# Mutating an antibody Fv against ADP-ribosyl-(dinitrogen reductase) hydrolase

The target, ADP-ribosyl-(dinitrogen reductase) hydrolase from Gammaproteobacteria (residues unprefixed): MLEITDKIREKLKNKHNVSENMVREAFANRQGCFLKDQREKHGTIPPTHWFVSETDNGIKLKVCFIHLDGVFYIKTAYRANLSEQRIYEKYGS

The starting Fv (heavy chain H: and light chain L:, each numbered sequentially): VH: QVQLVQSGAEVKKPGSSVKVSCKASGGTLYKYLVSWVRQAPGQGLEWMGGIVQIVDKINYAQKFQGRVTITADESTSTAYMELSSLRSEDTAVYYCARTILIQENGYSSRFSGMGIWGQGTTVTVSS VL: QSALTQPASVSASPGQSITISCTGTSSNIGGYDEVSWYQQHPGKAPKLLIFDVSKRPSGVSHRFSGSKSGNTASLTISGLQAEDEADYYCASKAGVFVLVFGTGTKVTVL

Predicted structure:
């Protein structure tokens, strides 16, 4: 189950031009694994994870989430830069 | 050693509201499910609702929906429960409790039992 | 959300074992492993005894054990002692960030 709160929905729309539907498509189209956020490995509980996937029309989206009580809580999502795409291809496939 | 310290006892008239505080010392509330539980004299425990600040979620038991408001302030490590339109049957001890956060394998975490409890706040509603 | 059903009271002599039942539905005990048990002495806040059906927090005696089958969870207290005289409550997850308590059981040590 995937949850996007009103606060996060507004952030995604206003800051990143990412719709809730784009995030749902990225989840549905995901072919790689979830990666742990390396910058948070010493202090974050519950841990933040991420993946890169495409929307139905081919936008490569980075999605960051916390999975808690069986629900994916979206923390942020935005178009992945080339560095993030390369990291995900190397470690997420 | 995390402790939850609640605000003091209150005597209220019917129709008024009460706001009970729950402050964590030696730890945080931010990433945990913090629940509010009440117990009327001679009665059992009753879950009222809870808040998970890190994901901005608040849930209320159906019985209290519309009368209870649960909030929190991360900067002071304090959670609050406000119960409005008080009646004599709202006379009870009100507890806050923090759940255990369990990290599963992989990417999942979940809440389980209520491991740390406040001392309770007696609210008396007299007509 | 109806309370989970517990017997109103249970009594036994010191040294004996007792079992307290906690019956719910497929929407709580039957569907979730987040089932917990609490001990409450008069005038005190509840204390967690068991979580995740059968796990003991640090500092809780091995005399307390938990299990479940179908829609019913059970707490067993072995080697009953005078200080075990208290009220006991089960609780279960009943949805995402939603909990429900049992009706409570008074344990008397004869």

All structures and outcomes here were predicted by a model, and none was tested experimentally.

## H:T99→G + L:L99→R

Neither H:T99 nor L:L99 kept in touch with the target. Replacing them was predicted to be harmless, and the starting design remained the running best. The glycine made no contact, and the arginine only grazed D69, forming no salt bridge.

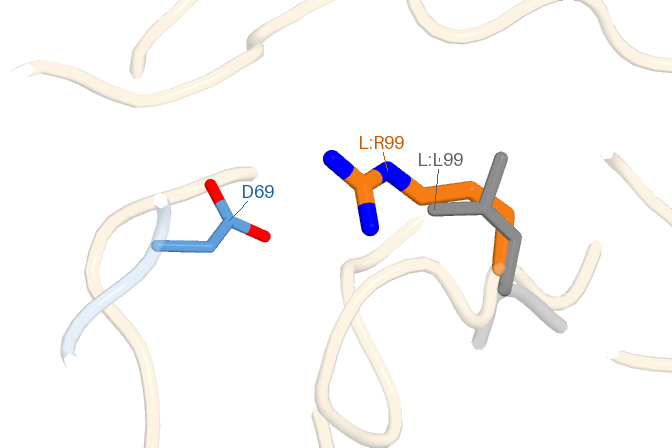
L:L99→R near D69, with the old side chain gray, the new one orange and the target blue. These views use one predicted model apiece and draw its polar contacts as dashes; the text goes by what most predictions agree on, which may be fewer bonds.

## H:V55→I + H:K57→Y

In CDR-H2, H:V55 rested against L68 and Y73, while H:K57 lay along Y73 and formed a salt bridge with E3. The modelled interface deteriorated, so both mutations were dropped. Isoleucine kept valine's partners, but tyrosine lost the bridge and hardly reached Y73. Either the missing charge or the extra bulk could have been responsible.

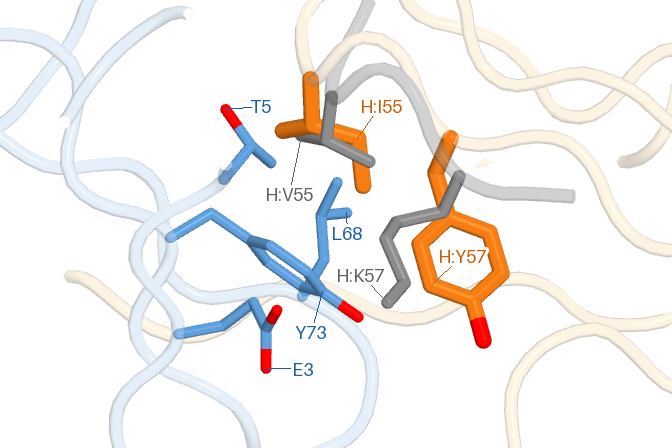
H:V55→I + H:K57→Y, with E3, T5, L68 and Y73.

## H:K31→N + H:Y107→V + L:L99→W

H:K31 brushed I45 and P46, H:Y107 in CDR-H3 lay against F34, H49, H67 and F72, and L:L99 had no partner. By the model, this mutant was more likely to bind, and it became the running best.

H:N31 lay against I45 and hydrogen-bonded to its backbone, a job suited to a short amide. H:V107 traded F72 for F65, suggesting that a compact hydrophobe fitted this aromatic patch. H:L101 gained P46, while the tryptophan made no contact. The credit could not be divided among the mutations.

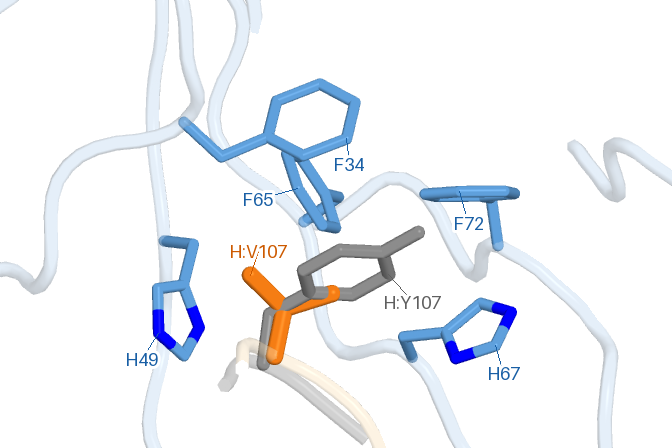
H:Y107→V, with F34, H49, F65, H67 and F72.

## H:Y30→G + H:D56→F + H:S109→L

H:Y30 skimmed K75, and H:D56 skimmed T5 and K7. H:S109 touched P46 and paired its backbone with those of H67 and D69. The combination was predicted to impair binding and was discarded.

Glycine made no contact, but phenylalanine reached T5, K7 and I8, and leucine added P47 and L68 while keeping the backbone bonds. Meanwhile L:V96 lost V71. The larger side chains may have displaced the binder: more contact did not mean a better fit.

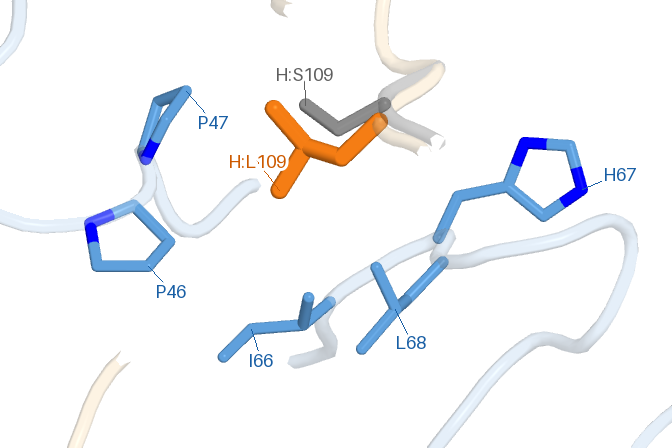
H:S109→L, with P46, P47, I66, H67 and L68.

## H:N31→T + H:R110→E + H:F111→G

H:N31 bonded to the I45 backbone, H:R110 leaned on D69, and H:F111 covered L68 while its backbone bonded to D69. This mutant was far less likely to bind, by the model, and was set aside.

The model could not place it reliably, so its contacts were unknown. Putting an acid near D69 and removing the ring from L68 were both plausible causes.

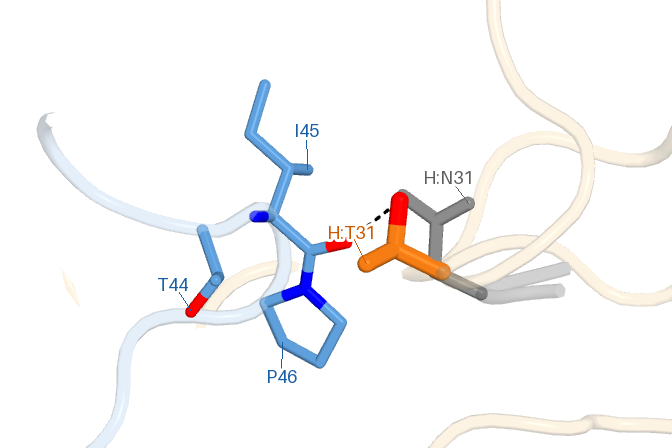
H:N31→T, with T44, I45 and P46.

## H:V107→I + H:S108→T

H:V107 met F34, H49, F65 and H67, and H:S108 hydrogen-bonded to H67. Enlarging each slightly was predicted to be harmless but brought no gain, so the running best stayed. Isoleucine added F72, and threonine kept the hydrogen bond while resting against H67. There appeared to be room for an extra carbon at each position.

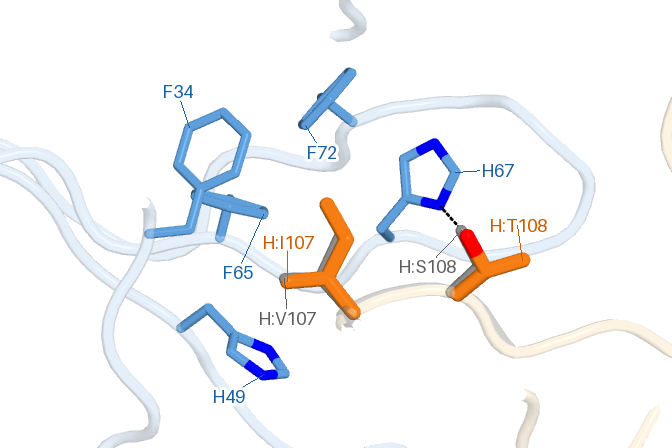
H:V107→I + H:S108→T, with F34, H49, F65, H67 and F72.

## H:Y30→V + H:S109→E

H:Y30 lay at the fringe near K75, whereas H:S109 sat against P46 with its backbone bonded to H67 and D69. The modelled interface deteriorated sharply, and the pair was rejected.

Valine made no contact, and glutamate kept the backbone bonds but left P46. The H:N31 hydrogen bond disappeared, H:V55 lost L68, and H:L101 lost I45. A long, charged side chain in these largely nonpolar surroundings probably disturbed its neighbors.

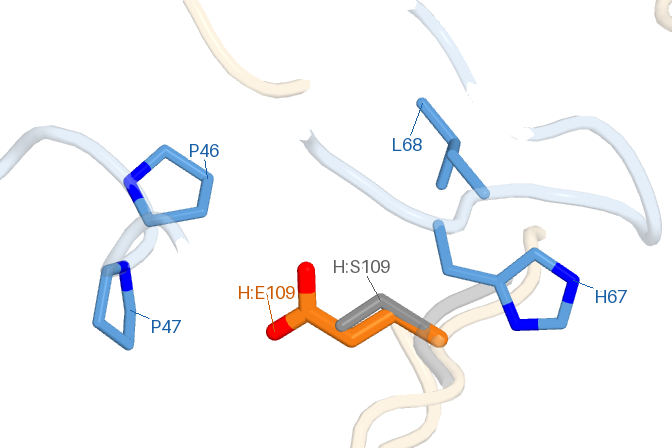
H:S109→E, with P46, P47, H67 and L68.

## H:L101→I + H:E104→V + L:D33→N

H:L101 lay against I45 and P46, while H:E104 and L:D33 had no lasting partners. These mutations were predicted to improve binding, and all entered the running best.

Isoleucine kept both contacts, and the other new residues stayed clear of the target. The H:G106 backbone now bonded to H49 and H:S108 settled against H67, although H:Q103 lost P47 and H:V107 lost H67. A subtle shift of CDR-H3, or the removal of two negative charges, might have explained the gain.

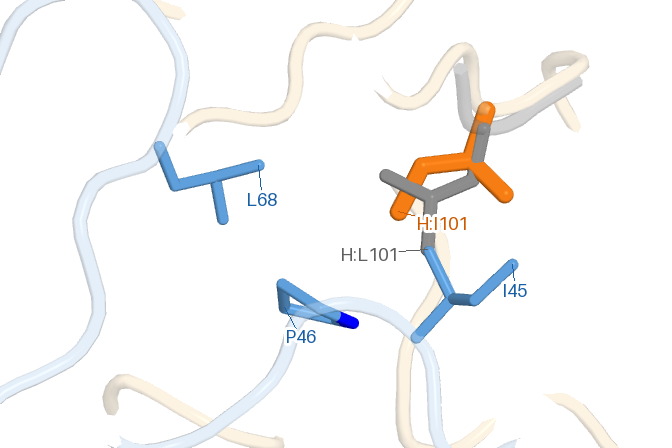
H:L101→I, with I45, P46 and L68.

## H:G106→P + L:V96→I

H:G106 made the backbone bond to H49, and L:V96 in CDR-L3 touched V71. The modelled interface improved, making this mutant the running best.

Proline gave up the bond and only brushed P47 and H49, but H:Q103 regained P47. Isoleucine stayed on V71. Proline may have restrained the loop, or isoleucine may have fitted its hydrophobic partner better; neither was tried alone.

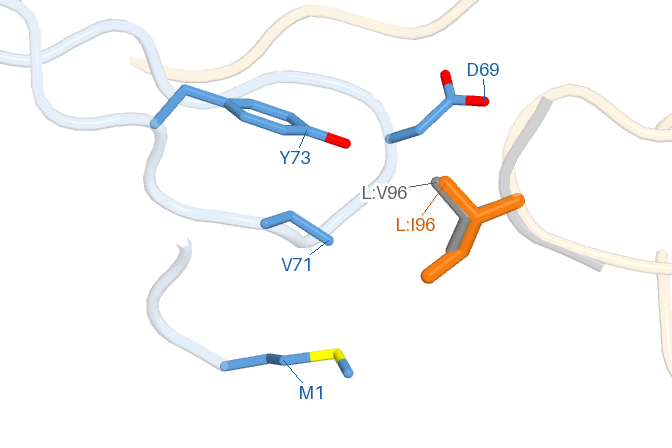
L:V96→I, with M1, D69, V71 and Y73.

## H:V55→A + H:I101→V + H:F111→M

H:V55 touched L68 and Y73, H:I101 touched I45 and P46, and H:F111 covered L68. Changing all three was predicted to be harmful, and none was kept.

Alanine lost L68 and valine lost P46. Methionine touched L68 and D69 and preserved the backbone bond. Trimming the hydrophobic side chains probably left gaps, which a new hydrogen bond from H:D56 to T5 did not offset.

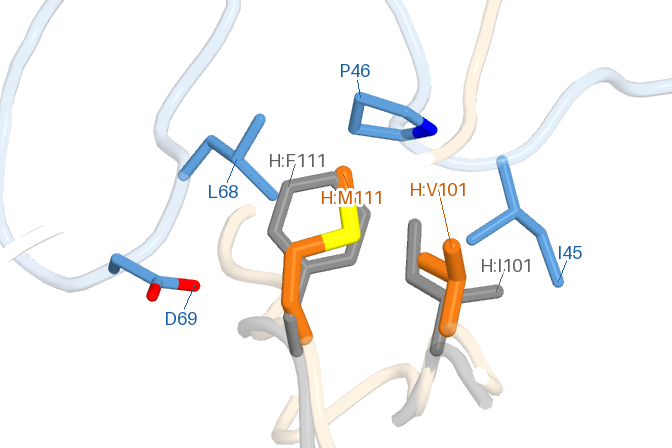
H:F111→M + H:I101→V, with I45, P46, L68 and D69.

## H:I54→T + H:I102→R + L:K93→M

H:I54 nestled against P46 and I66, its backbone bonded to K75. H:I102 had no partner, and L:K93 formed a salt bridge with D69. The model rated this mutant less likely to bind, leaving the running best in place.

Threonine added a hydrogen bond to K75 but lost both nonpolar contacts. Methionine could not maintain the salt bridge, and arginine touched nothing. The new polar bond apparently fell short of replacing what was lost.

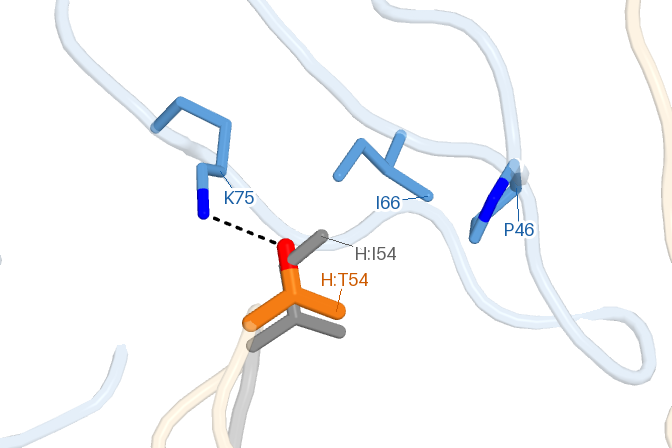
H:I54→T, with P46, I66 and K75.

## H:I54→V + H:V55→P + H:V107→L

H:I54 engaged P46, I66 and K75, H:V55 engaged L68 and Y73, and H:V107 met F34, H49 and F65. Predicted binding was severely impaired, so the mutant was abandoned.

H:V54 only grazed I66 and K75, and H:P55 lost L68. Leucine kept its patch and added H67. Both L:I96 and L:F97 lost contact with a partner, and L:E34 came close to the like-charged D69. Disruption of CDR-H2 seemed the likeliest cause.

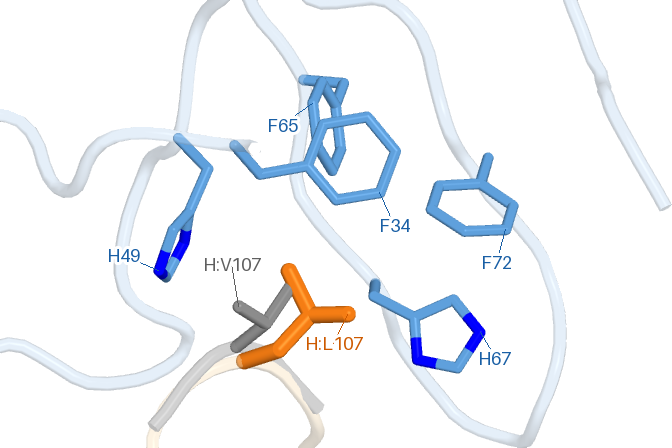
H:V107→L, with F34, H49, F65, H67 and F72.

## H:N31→D + H:V55→I + H:I101→Y

H:N31 bonded to the I45 backbone, H:V55 bridged L68 and Y73, and H:I101 lay on I45 and P46. The set was predicted to be very harmful and was not retained.

Aspartate touched I45 but lost the hydrogen bond, consistent with its lack of a donor group. Isoleucine exchanged L68 for I66. Tyrosine kept the old partners, though its bulk may have shifted the binder.

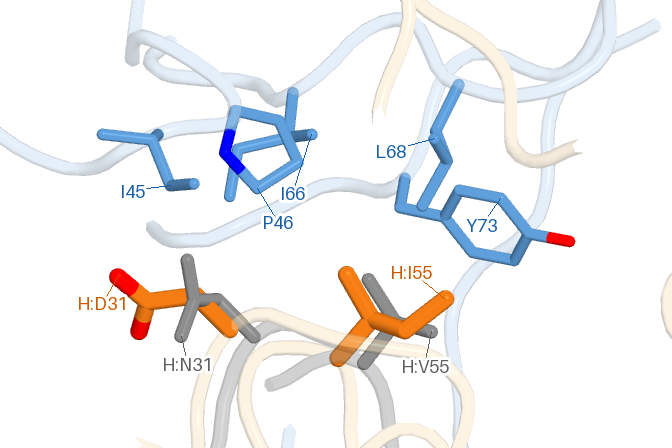
H:V55→I + H:N31→D, with I45, P46, I66, L68 and Y73.

## H:S109→D + L:I96→Y

H:S109 sat beside P46 with its backbone paired to the target, and L:I96 touched V71. The modelled interface became much worse, and the running best stood.

Aspartate kept serine's contacts, and tyrosine added M1 and D69. However, H:I101 lost P46, H:Q103 lost P47, and H:K57 lost Y73. As with glutamate, an acid at H:109 may have been costly to bury, although the tyrosine could have shared the blame.

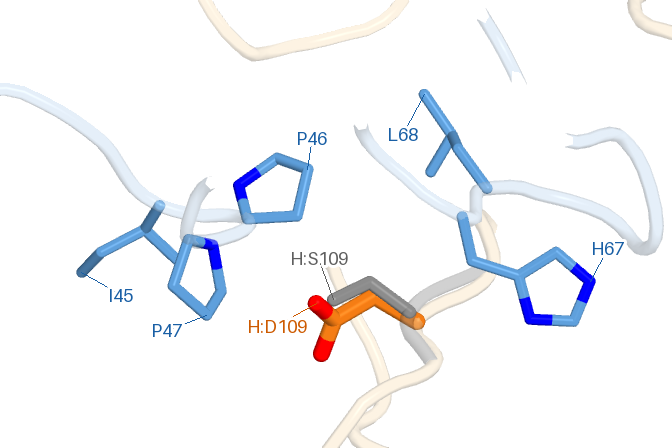
H:S109→D, with I45, P46, P47, H67 and L68.

## H:P106→E + L:K93→R + L:F97→N

H:P106 brushed P47 and H49, L:K93 paired with D69, and L:F97 lay across L68, D69 and Y73. Together the mutations were predicted to be harmless, without displacing the running best.

Glutamate stayed peripheral, arginine kept the salt bridge and also lay against D69, and asparagine merely skimmed Y73. Either the proline and the aromatic ring were dispensable, or arginine compensated for them.

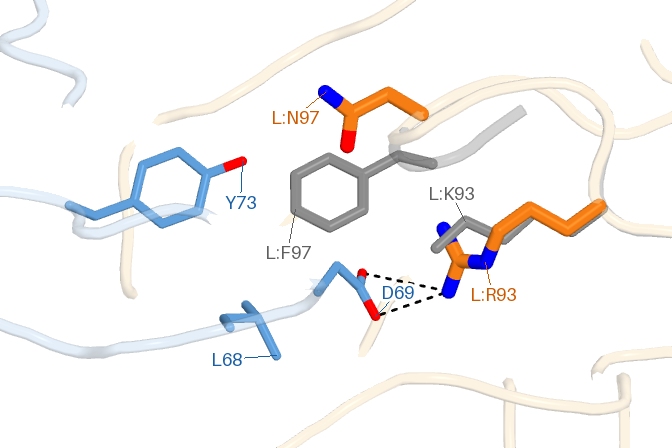
L:F97→N + L:K93→R, with L68, D69 and Y73.

## H:V55→W + L:F97→L

H:V55 and L:F97 shared L68 and Y73, and the latter also touched D69. By the model, the mutant was much less likely to bind, and it was discarded.

Tryptophan spread over L68, D69, V71 and Y73, while leucine only grazed D69. H:I54 lost P46, I66 and its bond to K75, and L:E34 approached D69. Since losing L:F97 had been tolerated before, the large indole probably did the damage by prying H:I54 away.

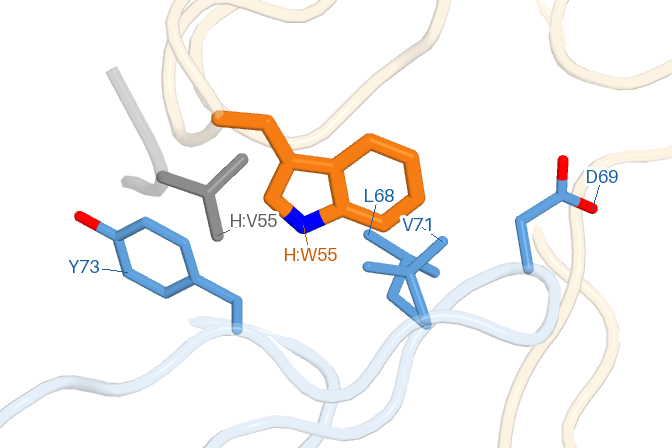
H:V55→W, with L68, D69, V71 and Y73.

## H:K57→N + H:F111→Y

H:K57 paired with E3 and lay along Y73, while H:F111 covered L68 and bonded through its backbone to D69. Predicted binding was essentially unchanged, as was the running best.

Tyrosine preserved phenylalanine's interactions, and asparagine left the target altogether. The E3 bridge thus looked dispensable, suggesting that its loss alone did not explain the earlier result with H:V55→I + H:K57→Y.

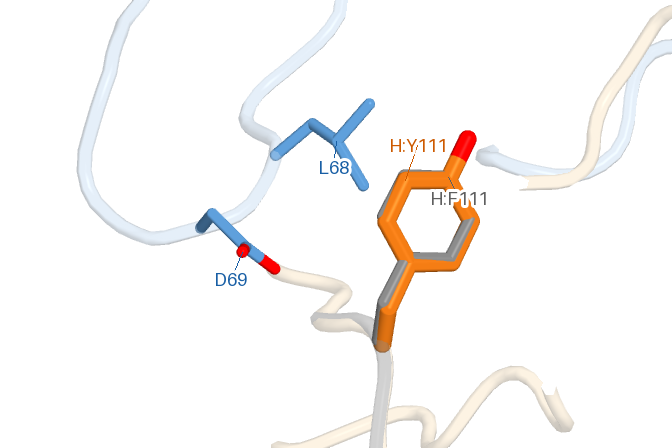
H:F111→Y, with L68 and D69.

## H:I102→L + H:S109→A + L:I96→V

H:I102 had no partner, H:S109 touched P46 and made its backbone bonds, and L:I96 met V71. The modelled interface deteriorated, so these mutations were not carried forward.

Each replacement kept its predecessor's contacts, although H:I101 lost P46 and H:K57 moved against E3. These small differences did not clearly explain the result.

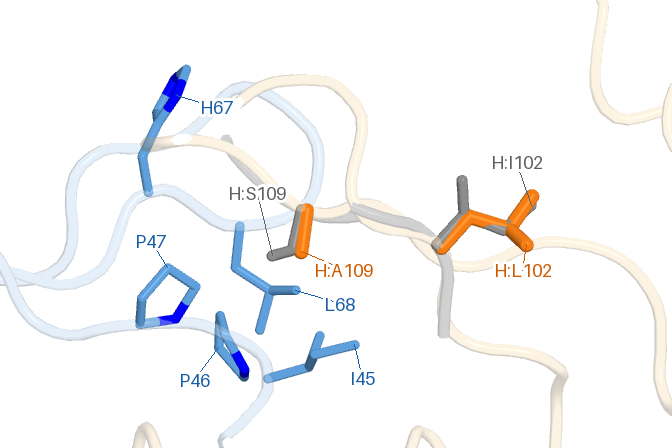
H:S109→A + H:I102→L, with I45, P46, P47, H67 and L68.

## The resulting design

The overall best carried H:K31→N + H:L101→I + H:E104→V + H:G106→P + H:Y107→V + L:D33→N + L:V96→I + L:L99→W. It was predicted to bind far better than the starting design, with a confidently modelled interface.

Its sequence was: VH: QVQLVQSGAEVKKPGSSVKVSCKASGGTLYNYLVSWVRQAPGQGLEWMGGIVQIVDKINYAQKFQGRVTITADESTSTAYMELSSLRSEDTAVYYCARTIIIQVNPVSSRFSGMGIWGQGTTVTVSS VL: QSALTQPASVSASPGQSITISCTGTSSNIGGYNEVSWYQQHPGKAPKLLIFDVSKRPSGVSHRFSGSKSGNTASLTISGLQAEDEADYYCASKAGIFVWVFGTGTKVTVL

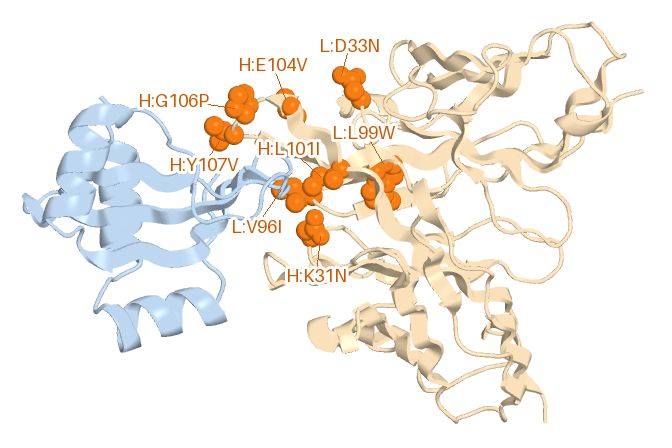
The final complex, with the target pale blue, the binder pale orange and side chains that differ from the start as orange spheres.

## What the predictions favored

Because mutations came in groups, the preferences at single positions remained inferences. CDR-H3 held the target's H67–D69 stretch through the backbones of H:S109 and H:F111, helped by a hydroxyl at H:108. The predictions favored serine at H:109, an aromatic ring at H:111 against L68, and lysine or arginine at L:93 opposite D69.

Around this core they favored branched hydrophobes of closely matched size: isoleucine at H:54 for P46 and I66, valine at H:55 for L68 and Y73, isoleucine at H:101 for I45 and P46, valine or isoleucine at H:107 for F34, H49 and F65, and isoleucine at L:96 for V71. Asparagine suited H:31, where it bonded to the I45 backbone. H:57, H:106 and L:97 appeared more forgiving.

The predictions argued against acids at H:109 or near D69, against shortening H:I54 or making it polar, and against resizing H:V55. Bulky residues that added contacts while dislodging their neighbors also fared poorly in the model.